Client: How does a nanobody grip a surface where lysines and arginines lie among greasy side chains and exposed backbone? That is the problem on this bacterial DUF1697 domain-containing protein.

Target: MNGSKIKYIALLRGVNVGGKNKVSMPELKAAFENAGFTEVSTYINSGNVFFSCEEKEITDLQQQCRQVVLDTFSLEIPIAVLSVNALADALNHAPEWWDRDADSKHNAIVVIAPAKADAVIKTVGEAKPEYEKVAYHGQVIFWSAPIKTFSRTRWLKVVSTSAYGNITIRNANTIKKLLQPGSDKG

Starting nanobody: QVKLQESGGGLVQPGESLTLSCAVSVRIESFDLLGWYRQAPGKQREMVASIVDEDNPAYLDSVKGRFTVSRDNTKNTVKLQMNSLKPEDTAIYYCNAFTLGDGGDTVYWGQGTQVTVSS

Predicted complex (target, then binder):
């Protein structure tokens, strides 16, 4: 038996988007396996990597994952890591308004340790309640905003703040599918 | 590949105008935010103007009323009209694009174009 192995997910920022940061999923999987992680798989080509290892500090895992990507692809990109159980717990506490209507954009903002969700929110500033809703649980910040007024949100401008270096973002569809059986890429 | 290329910078006198243009190699409708940043010597890069595909541009306070950001989806360009230029507007100006989607968040930068306003 593998002892106390924990299943984790690494969320790479900006992989294979618009021709930027081209990363082969088979090479990414092999790189994680060569680093000593087990049960490695990827979900779609956007840099969602499942792996298992002995329990470690999240910051150590994030640094290890960043080094693997740097060594293999020469890319320095933000990577969030959390256990699959921590992600599931956060989604079980998603606000009732999150991912409930098709006329809004719904996103999960995953905070990169050692940053904390409340500190990220403080840096971004108060959400604009007429245009968006924000809440958090654990490492996950839930953000929803109507499509028609998306441009008026405070959170769209996160890219202009120092907090942007401490997050990676997935839409609700992607983040929910990461927890479904068979989330390995086809 | 997404590429952003700025043009239109130069040396001008105070009070004059310049138009910066950013050519984007893909359809600009695919981005959630487009805009312009600038970096003066010895200073941090700062947002100057941003725009989505609506009538809701945002501006740095010090340029409000003087600068206008616009986009042309047909030509895949973003423009910054800079009027009443001042020496403190001297900087390298960068085009910027930001996207949220199934692939996650991604930011793109151009190479920059120099704007110099004589003192």
């Amino acid at each position: 038996m593998n002892g106390s192995k924990i299943k984790y997910i690494a969320l790479l920022r900006g992989v294979n988007v618009g021709g930027k940061n081209k990363v082969s999923m088979p090479e990414l999987k092999a790189a994680f396996e060569n680093a000593g992680f087990t049960e490695v798989s990827t979900y779609i080509n956007s840099g969602n990597v499942f792996f298992s290892c002995e329990e470690k500090e999240i910051t150590d895992l994030q640094q290890q994952c960043r080094q693997v990507v740097l060594d293999t692809f020469s890319l320095e990109i933000p990577i969030a890591v959390l256990s699959v159980n921590a992600l599931a717990d956060a989604l079980n506490h998603a606000p009732e308004w999150w991912d409930r209507d098709a006329d809004s954009k719904h996103n999960a903002i995953v905070v990169i340790a050692p940053a904390k969700a409340d500190a990220v929110i403080k840096t971004v500033g108060e959400a604009k309640p007429e245009y968006e809703k924000v809440a958090y649980h654990g490492q996950v910040i839930f953000w929803s905003a109507p499509i028609k007024t998306f441009s008026r949100t405070r959170w769209l401008k996160v890219v202009s703040t120092s907090a942007y270096g401490n997050i990676t973002i997935r839409n609700a569809n992607t983040i929910k599918k990461l927890l479904q059986p068979g989330s390995d890429k086809g | 590949q997404v590429k952003l290329q700025e043009s239109g910078g130069g040396l001008v006198q105070p009070g004059e105008s310049l138009t910066l243009s950013c050519a984007v190699s893909v359809r600009i409708e695919s981005f959630d935010l487009l805009g312009w940043y600038r970096q003066a010597p010895g200073k941090q890069r700062e947002m100057v103007a941003s725009i989505v595909d609506e009538d809701n541009p945002a501006y740095l306070d010090s340029v409000k009323g003087r600068f206008t950001v616009s986009r042309d989806n047909t030509k895949n360009t973003v423009k910054l009209q800079m009027n009443s230029l001042k020496p403190e507007d001297t900087a390298i100006y960068y085009c910027n694009a930001f996207t949220l989607g199934d692939g996650g968040d991604t930011v793109y930068w151009g190479q920059g174009t120099q704007v110099t306003v004589s003192s």

Consultant: It has to match charge, shape and hydrogen bonds together. Initially, the binder's CDR3 sets F98 and L100 against hydrophobic groups, while its D105 pairs with target R13. Numbering is sequential along each chain. The structures and binding effects here may be plausible, but all are computed, not measured.

Client: Call the best design so far the template. In the first step, how does G101->S + D102->T + G103->R in CDR3 fare against it?

Consultant: It is predicted to fare worse. R103 reaches target V17, S46 and N45, but S101 finds no lasting partner, and T102 trades the hydrogen bond to target N171 for a backbone bond to T174. Losing the aspartate may outweigh the gains.

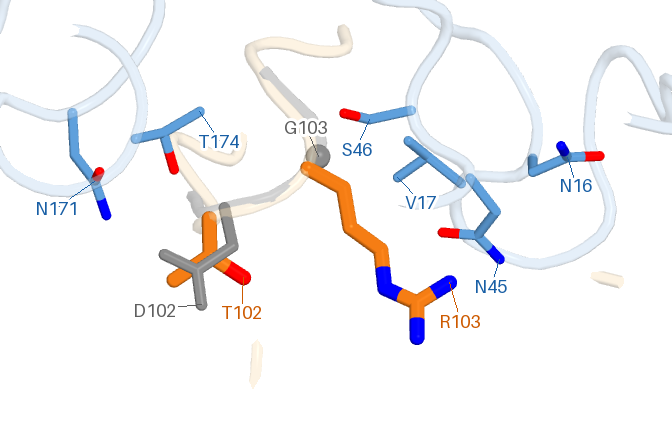
G103->R and D102->T near target V17, N45, N171 and T174, with old side chains gray, new ones orange and target residues blue. In every panel, a dashed line is a polar contact in that particular model; some don't hold up in repeat predictions, and the text doesn't count them.

Client: Would D102->H + V107->F + Y108->L raise or lower binding?

Consultant: Lower it sharply, by prediction, with no reliable placement on the target. The swaps remove D102's bond to target N171 and Y108's to the V17 backbone, and add bulk where V107 meets target V159 and Y164. Any could be responsible.

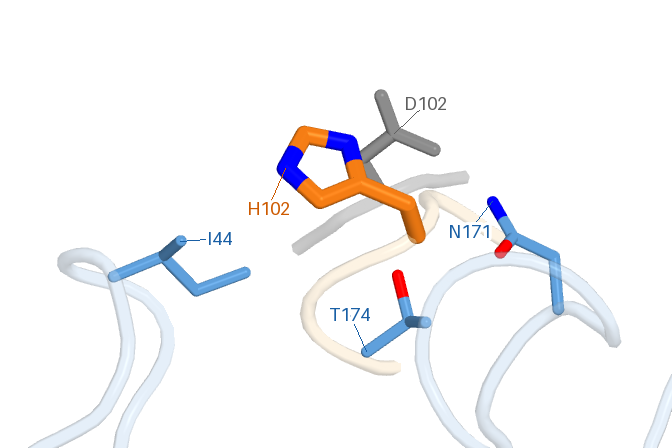
D102->H beside target I44, N171 and T174.

Client: What does D32->N + L33->Q + D105->R do to affinity?

Consultant: It greatly reduces predicted affinity, and no convincing complex emerges. In CDR1, D32 loses the charge that pairs with target K105, and L33 turns polar beside target L156. Arginine at binder 105 would probably repel target R13.

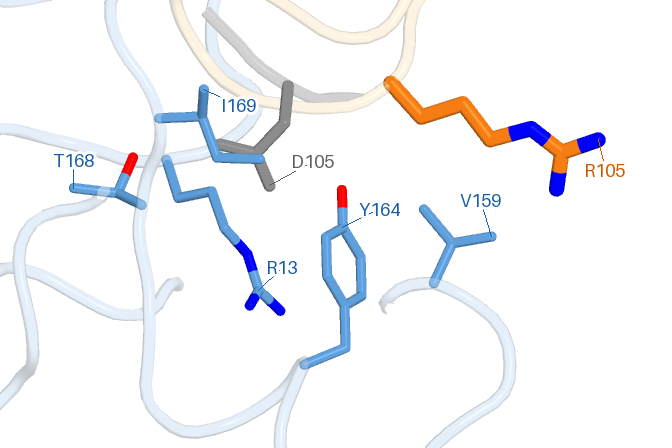
D105->R among target R13, Y164, T168 and I169.

Client: How does D32->I + A58->K + D105->E compare with the template?

Consultant: It fares worse in the prediction, and sits differently. I32 exchanges the salt bridge for contact with target L156, and K58 in CDR2 holds nothing steadily. E105 keeps target Y164 but loses R13, T168 and I169, suggesting that side-chain length matters as well as charge.

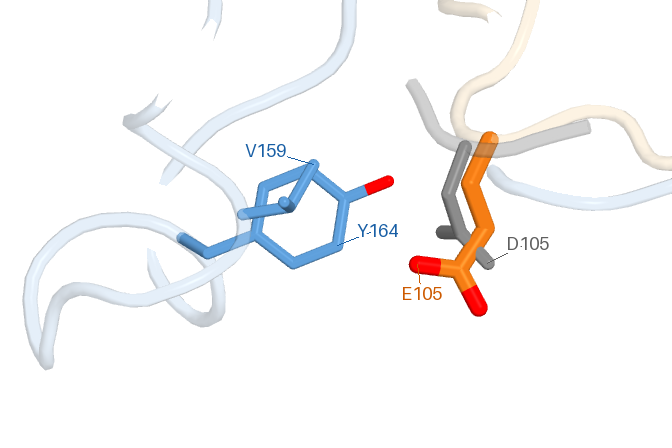
D105->E near target V159 and Y164, with the old binder overlaid on the new pose.

Client: Which way would F98->W + G103->N + D105->I move binding?

Consultant: Steeply down, most likely, with no dependable binding position predicted. Isoleucine cannot make D105's side-chain bonds to target Y164 and T168, and tryptophan may overfill F98's place against target L156 and V159. G103 makes little contact to lose.

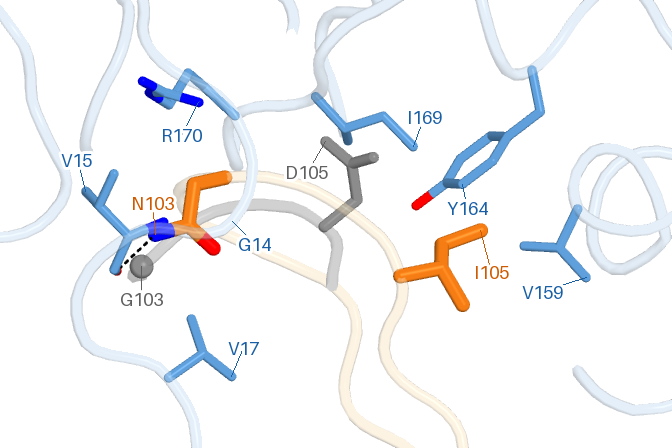
D105->I and G103->N near target V17, V159, Y164 and I169.

Client: What is the effect of N56->E + F98->L + D102->Y on affinity?

Consultant: It is expected to fall. E56 in CDR2 gains a salt bridge to target R152 and a backbone bond to S151. However, the smaller L98 no longer reaches target Y164, and Y102 bonds to T174 instead of N171. Those CDR3 losses may dominate.

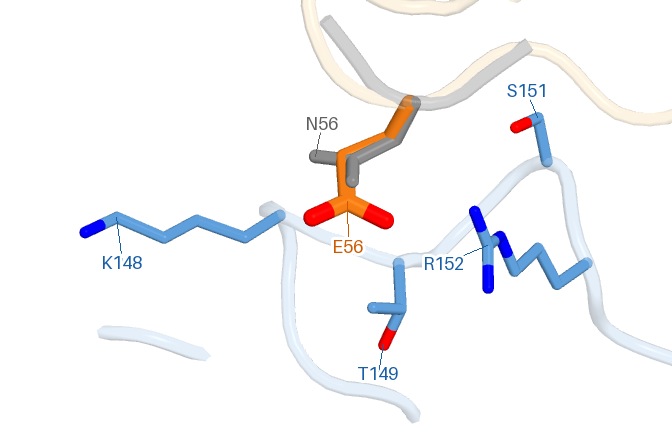
N56->E near target S151 and R152, with the old binder overlaid on the new pose.

Client: How does D32->Y + V52->F + D102->N fare?

Consultant: Far worse, with no trustworthy arrangement predicted. Binder 32 gives up its salt bridge to target K105, a ring replaces V52 against target S151, and binder 102 loses its charge beside N171. Both crowding and lost charge are possible causes.

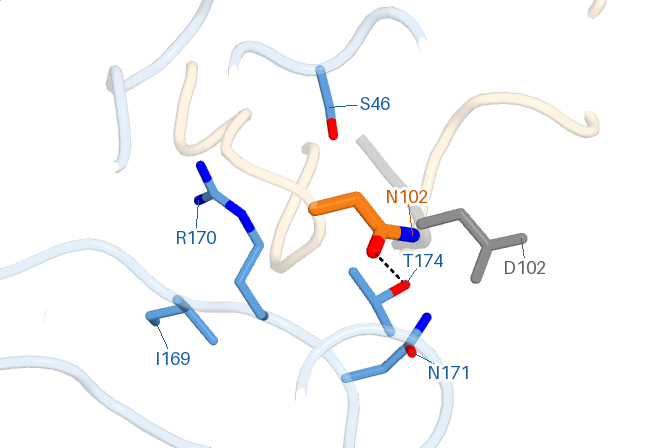
D102->N near target R170, N171 and T174.

Client: Would S50->M + G103->Y + G104->L strengthen or weaken binding?

Consultant: Weaken it greatly, the prediction says, leaving the binder's placement uncertain. The original residues only graze the target, so lost contacts explain little. The two glycines may let CDR3 bend into a space that resists extra bulk.

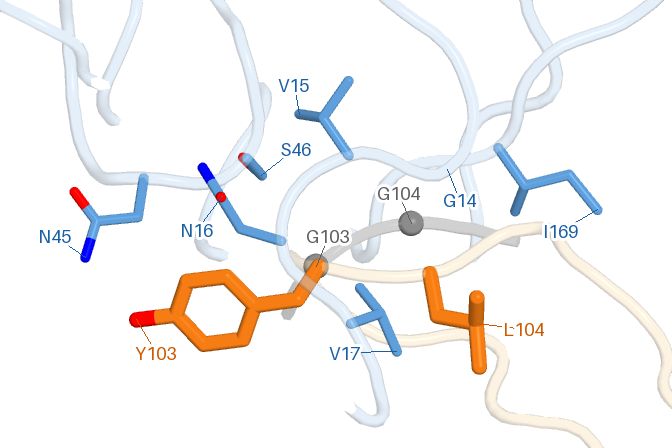
G103->Y and G104->L near target G14, V17, S46 and I169.

Client: What happens to affinity with D32->W + G104->Y + T106->N?

Consultant: Predicted affinity drops a long way, without a credible docked structure. The salt bridge to target K105 goes, and so does T106's methyl group near target G14 and V17. A ring replacing G104 may also distort the loop.

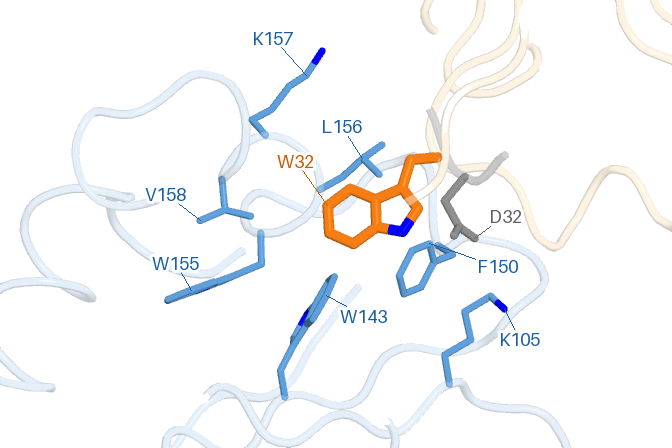
D32->W near target K105, W143, F150 and L156.

Client: How does T99->V + D102->R + G103->Y measure up?

Consultant: Worse, as modelled. Y103 rests on target I44, so a ring can fit there. But V99 has no steady partner, R102 bonds to target N171 only through its backbone, and framework V2 loses its bond to target G18. The new contact apparently fails to compensate.

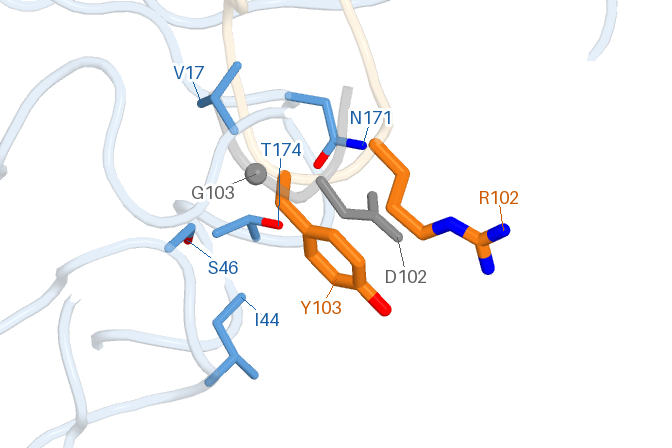
D102->R and G103->Y near target I44, N171 and T174.

Client: Would L33->I + S50->A + A58->G raise or lower binding?

Consultant: Raise it greatly, by prediction, so this becomes the template. I33 still leans on target L156, while A50 and G58 brush S151 instead of K157. Elsewhere, binder M47 gains contact with target L156, and binder D53 pairs with target K105. Trimming side chains may let this face settle closer, though no swap can be singled out. The gain comes despite binder K64 nearing the like-charged target R152, and binder V2 and V107 losing backbone bonds.

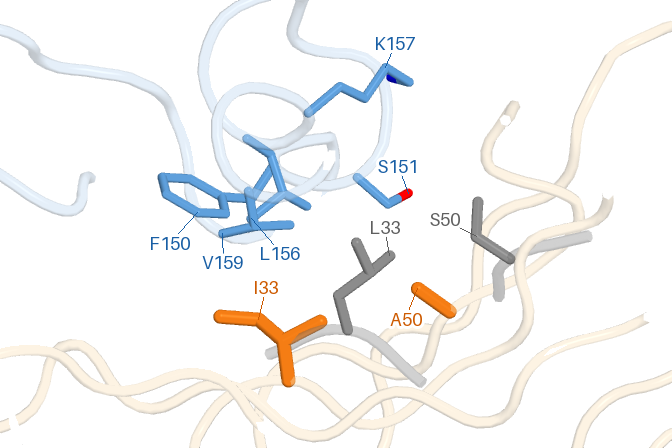
L33->I and S50->A near target F150, S151, L156 and K157.

Client: On that template, what does F98->L + T99->L + D102->R do to affinity?

Consultant: It reduces predicted affinity. L98 keeps target V159 but loses L156 and Y164, suggesting that the ring is needed to span them. L99 touches target V17 as threonine does, and R102 loses the bond to N171. A new backbone bond from binder G103 to target S46 seems insufficient.

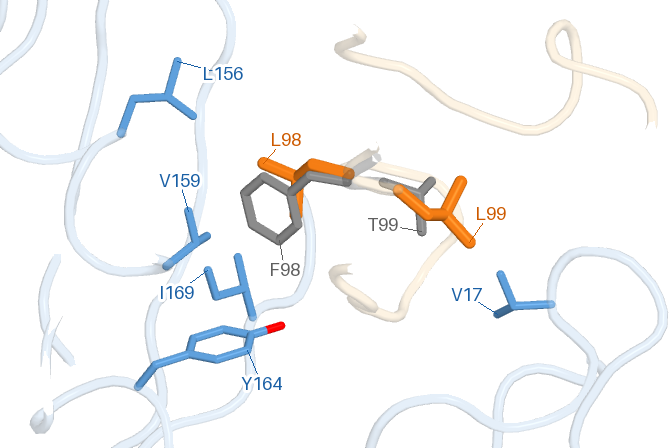
F98->L and T99->L near target V17, L156, V159 and Y164.

Client: How does G58->A + D102->Y + D105->K fare against the template?

Consultant: Far worse in the prediction, and the binder lies differently. A58 meets target I147, and Y102 leaves N171 for V17 and K20. K105 of the binder keeps none of the aspartate's contacts, probably because a long cation poorly replaces a compact hydrogen-bond acceptor near target R13.

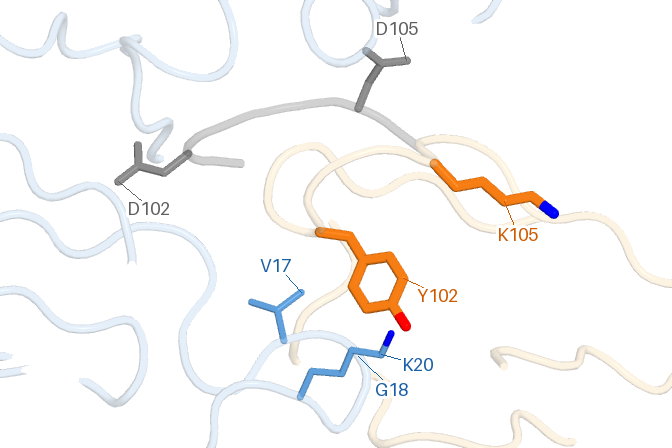
D105->K and D102->Y with target V17, G18 and K20, the old binder overlaid on the new pose.

Client: Would N56->M + T99->V + G104->R help or hinder binding?

Consultant: Hinder it severely, in the model. M56 gains contact with target K148 and R152, and R104 bonds to target N16 and N45. Yet V99 lets go of target V17, F98 leaves L156, and D53's salt bridge disappears. The additions may displace more valuable contacts.

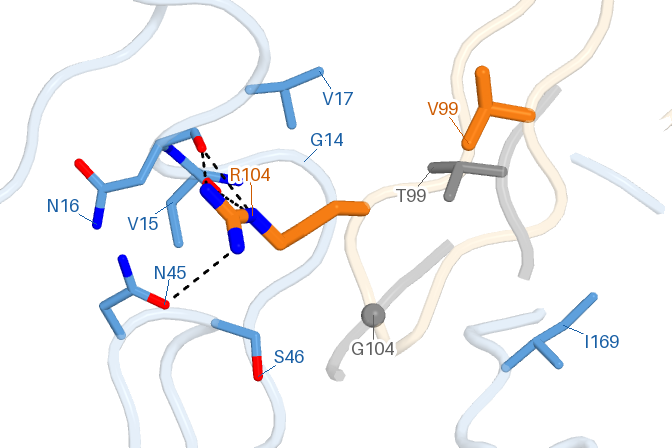
G104->R and T99->V near target N16, V17, N45 and S46.

Client: What does G58->K + T99->K + Y108->G do to affinity?

Consultant: It cuts predicted affinity sharply, and the binder shifts. K58 brings positive charge near target R152, K99 stays on V17, and G108 only skims K20. Binder G103 gains backbone bonds, but F98 loses target L156 and L100 loses I169. Repulsion and poorer hydrophobic contact could both contribute.

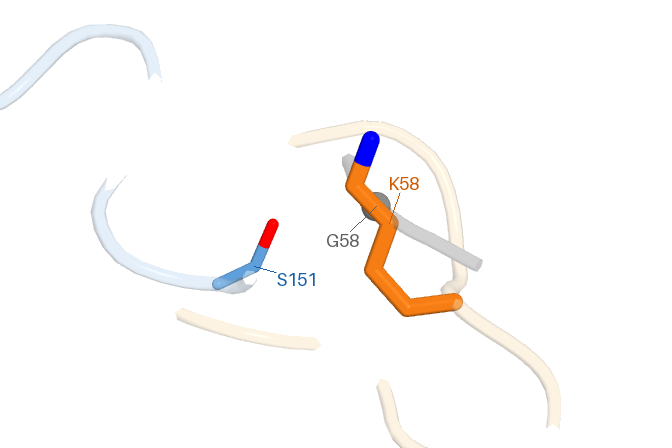
G58->K beside target S151.

Client: How does P57->I + G58->S + T106->A fare?

Consultant: It is predicted to fare better, and is carried forward. I57 makes a backbone hydrogen bond to target S151, perhaps helped by removing proline's rigid ring. S58 bonds to that residue's backbone and touches R152, while A106 keeps contact with target V17. Binder D32 takes over from D53 at target K105, I33 reaches F150 as V52 leaves it, and V2 regains its bond to G18. The swaps' separate contributions are unknown.

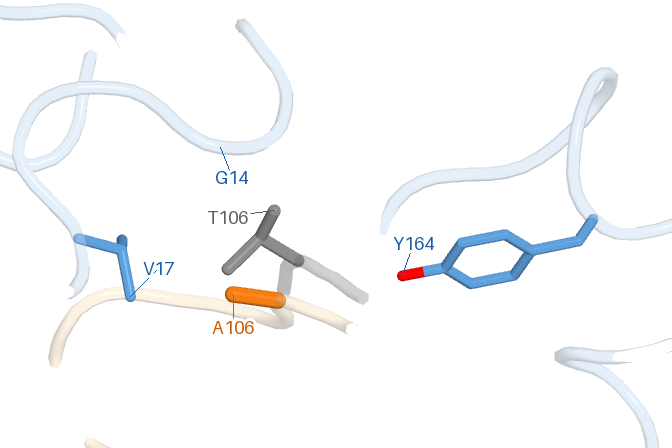
T106->A near target G14, V17 and Y164.

Client: Which design is best overall?

Consultant: That one, with a confidently modelled interface and far better predicted binding than the start. It carries L33->I + S50->A + P57->I + A58->S + T106->A.

Final nanobody: QVKLQESGGGLVQPGESLTLSCAVSVRIESFDILGWYRQAPGKQREMVAAIVDEDNISYLDSVKGRFTVSRDNTKNTVKLQMNSLKPEDTAIYYCNAFTLGDGGDAVYWGQGTQVTVSS

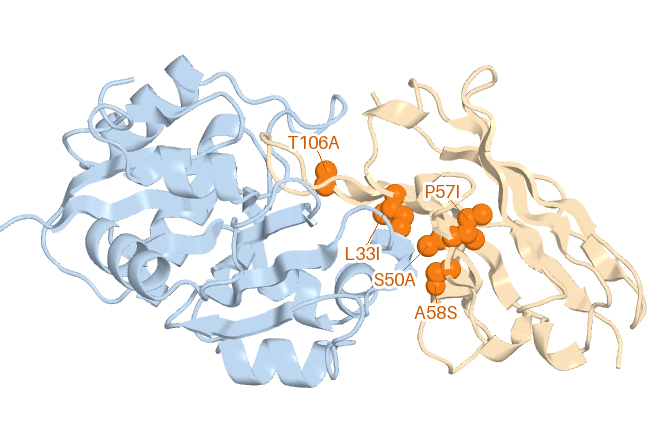
The final complex, with the target pale blue, the binder pale orange and side chains that differ from the start as orange spheres.

Client: So what does this target want from a binder?

Consultant: The predictions favor a hydrophobic core with short polar groups around it. Binder F98 supplies a ring against target L156 and V159, L100 fits against W143, F150 and I169, and V107 covers V159 and Y164. Binder I33 and framework M47, Y37 and W109 extend that surface.

They also favor aspartates at binder 105, bonding to target Y164, T168 and I169, at 102 by target N171, and at 32 opposite target K105. In CDR2, they favor small residues at 50 and 58, with N56, I57 and S58 hydrogen-bonding around target S151.

They disfavor replacing those aspartates, resizing F98, enlarging G103 or G104, and placing lysine at binder 58 near target R152. Since swaps always come in groups, these are patterns across designs, with no single position tested alone.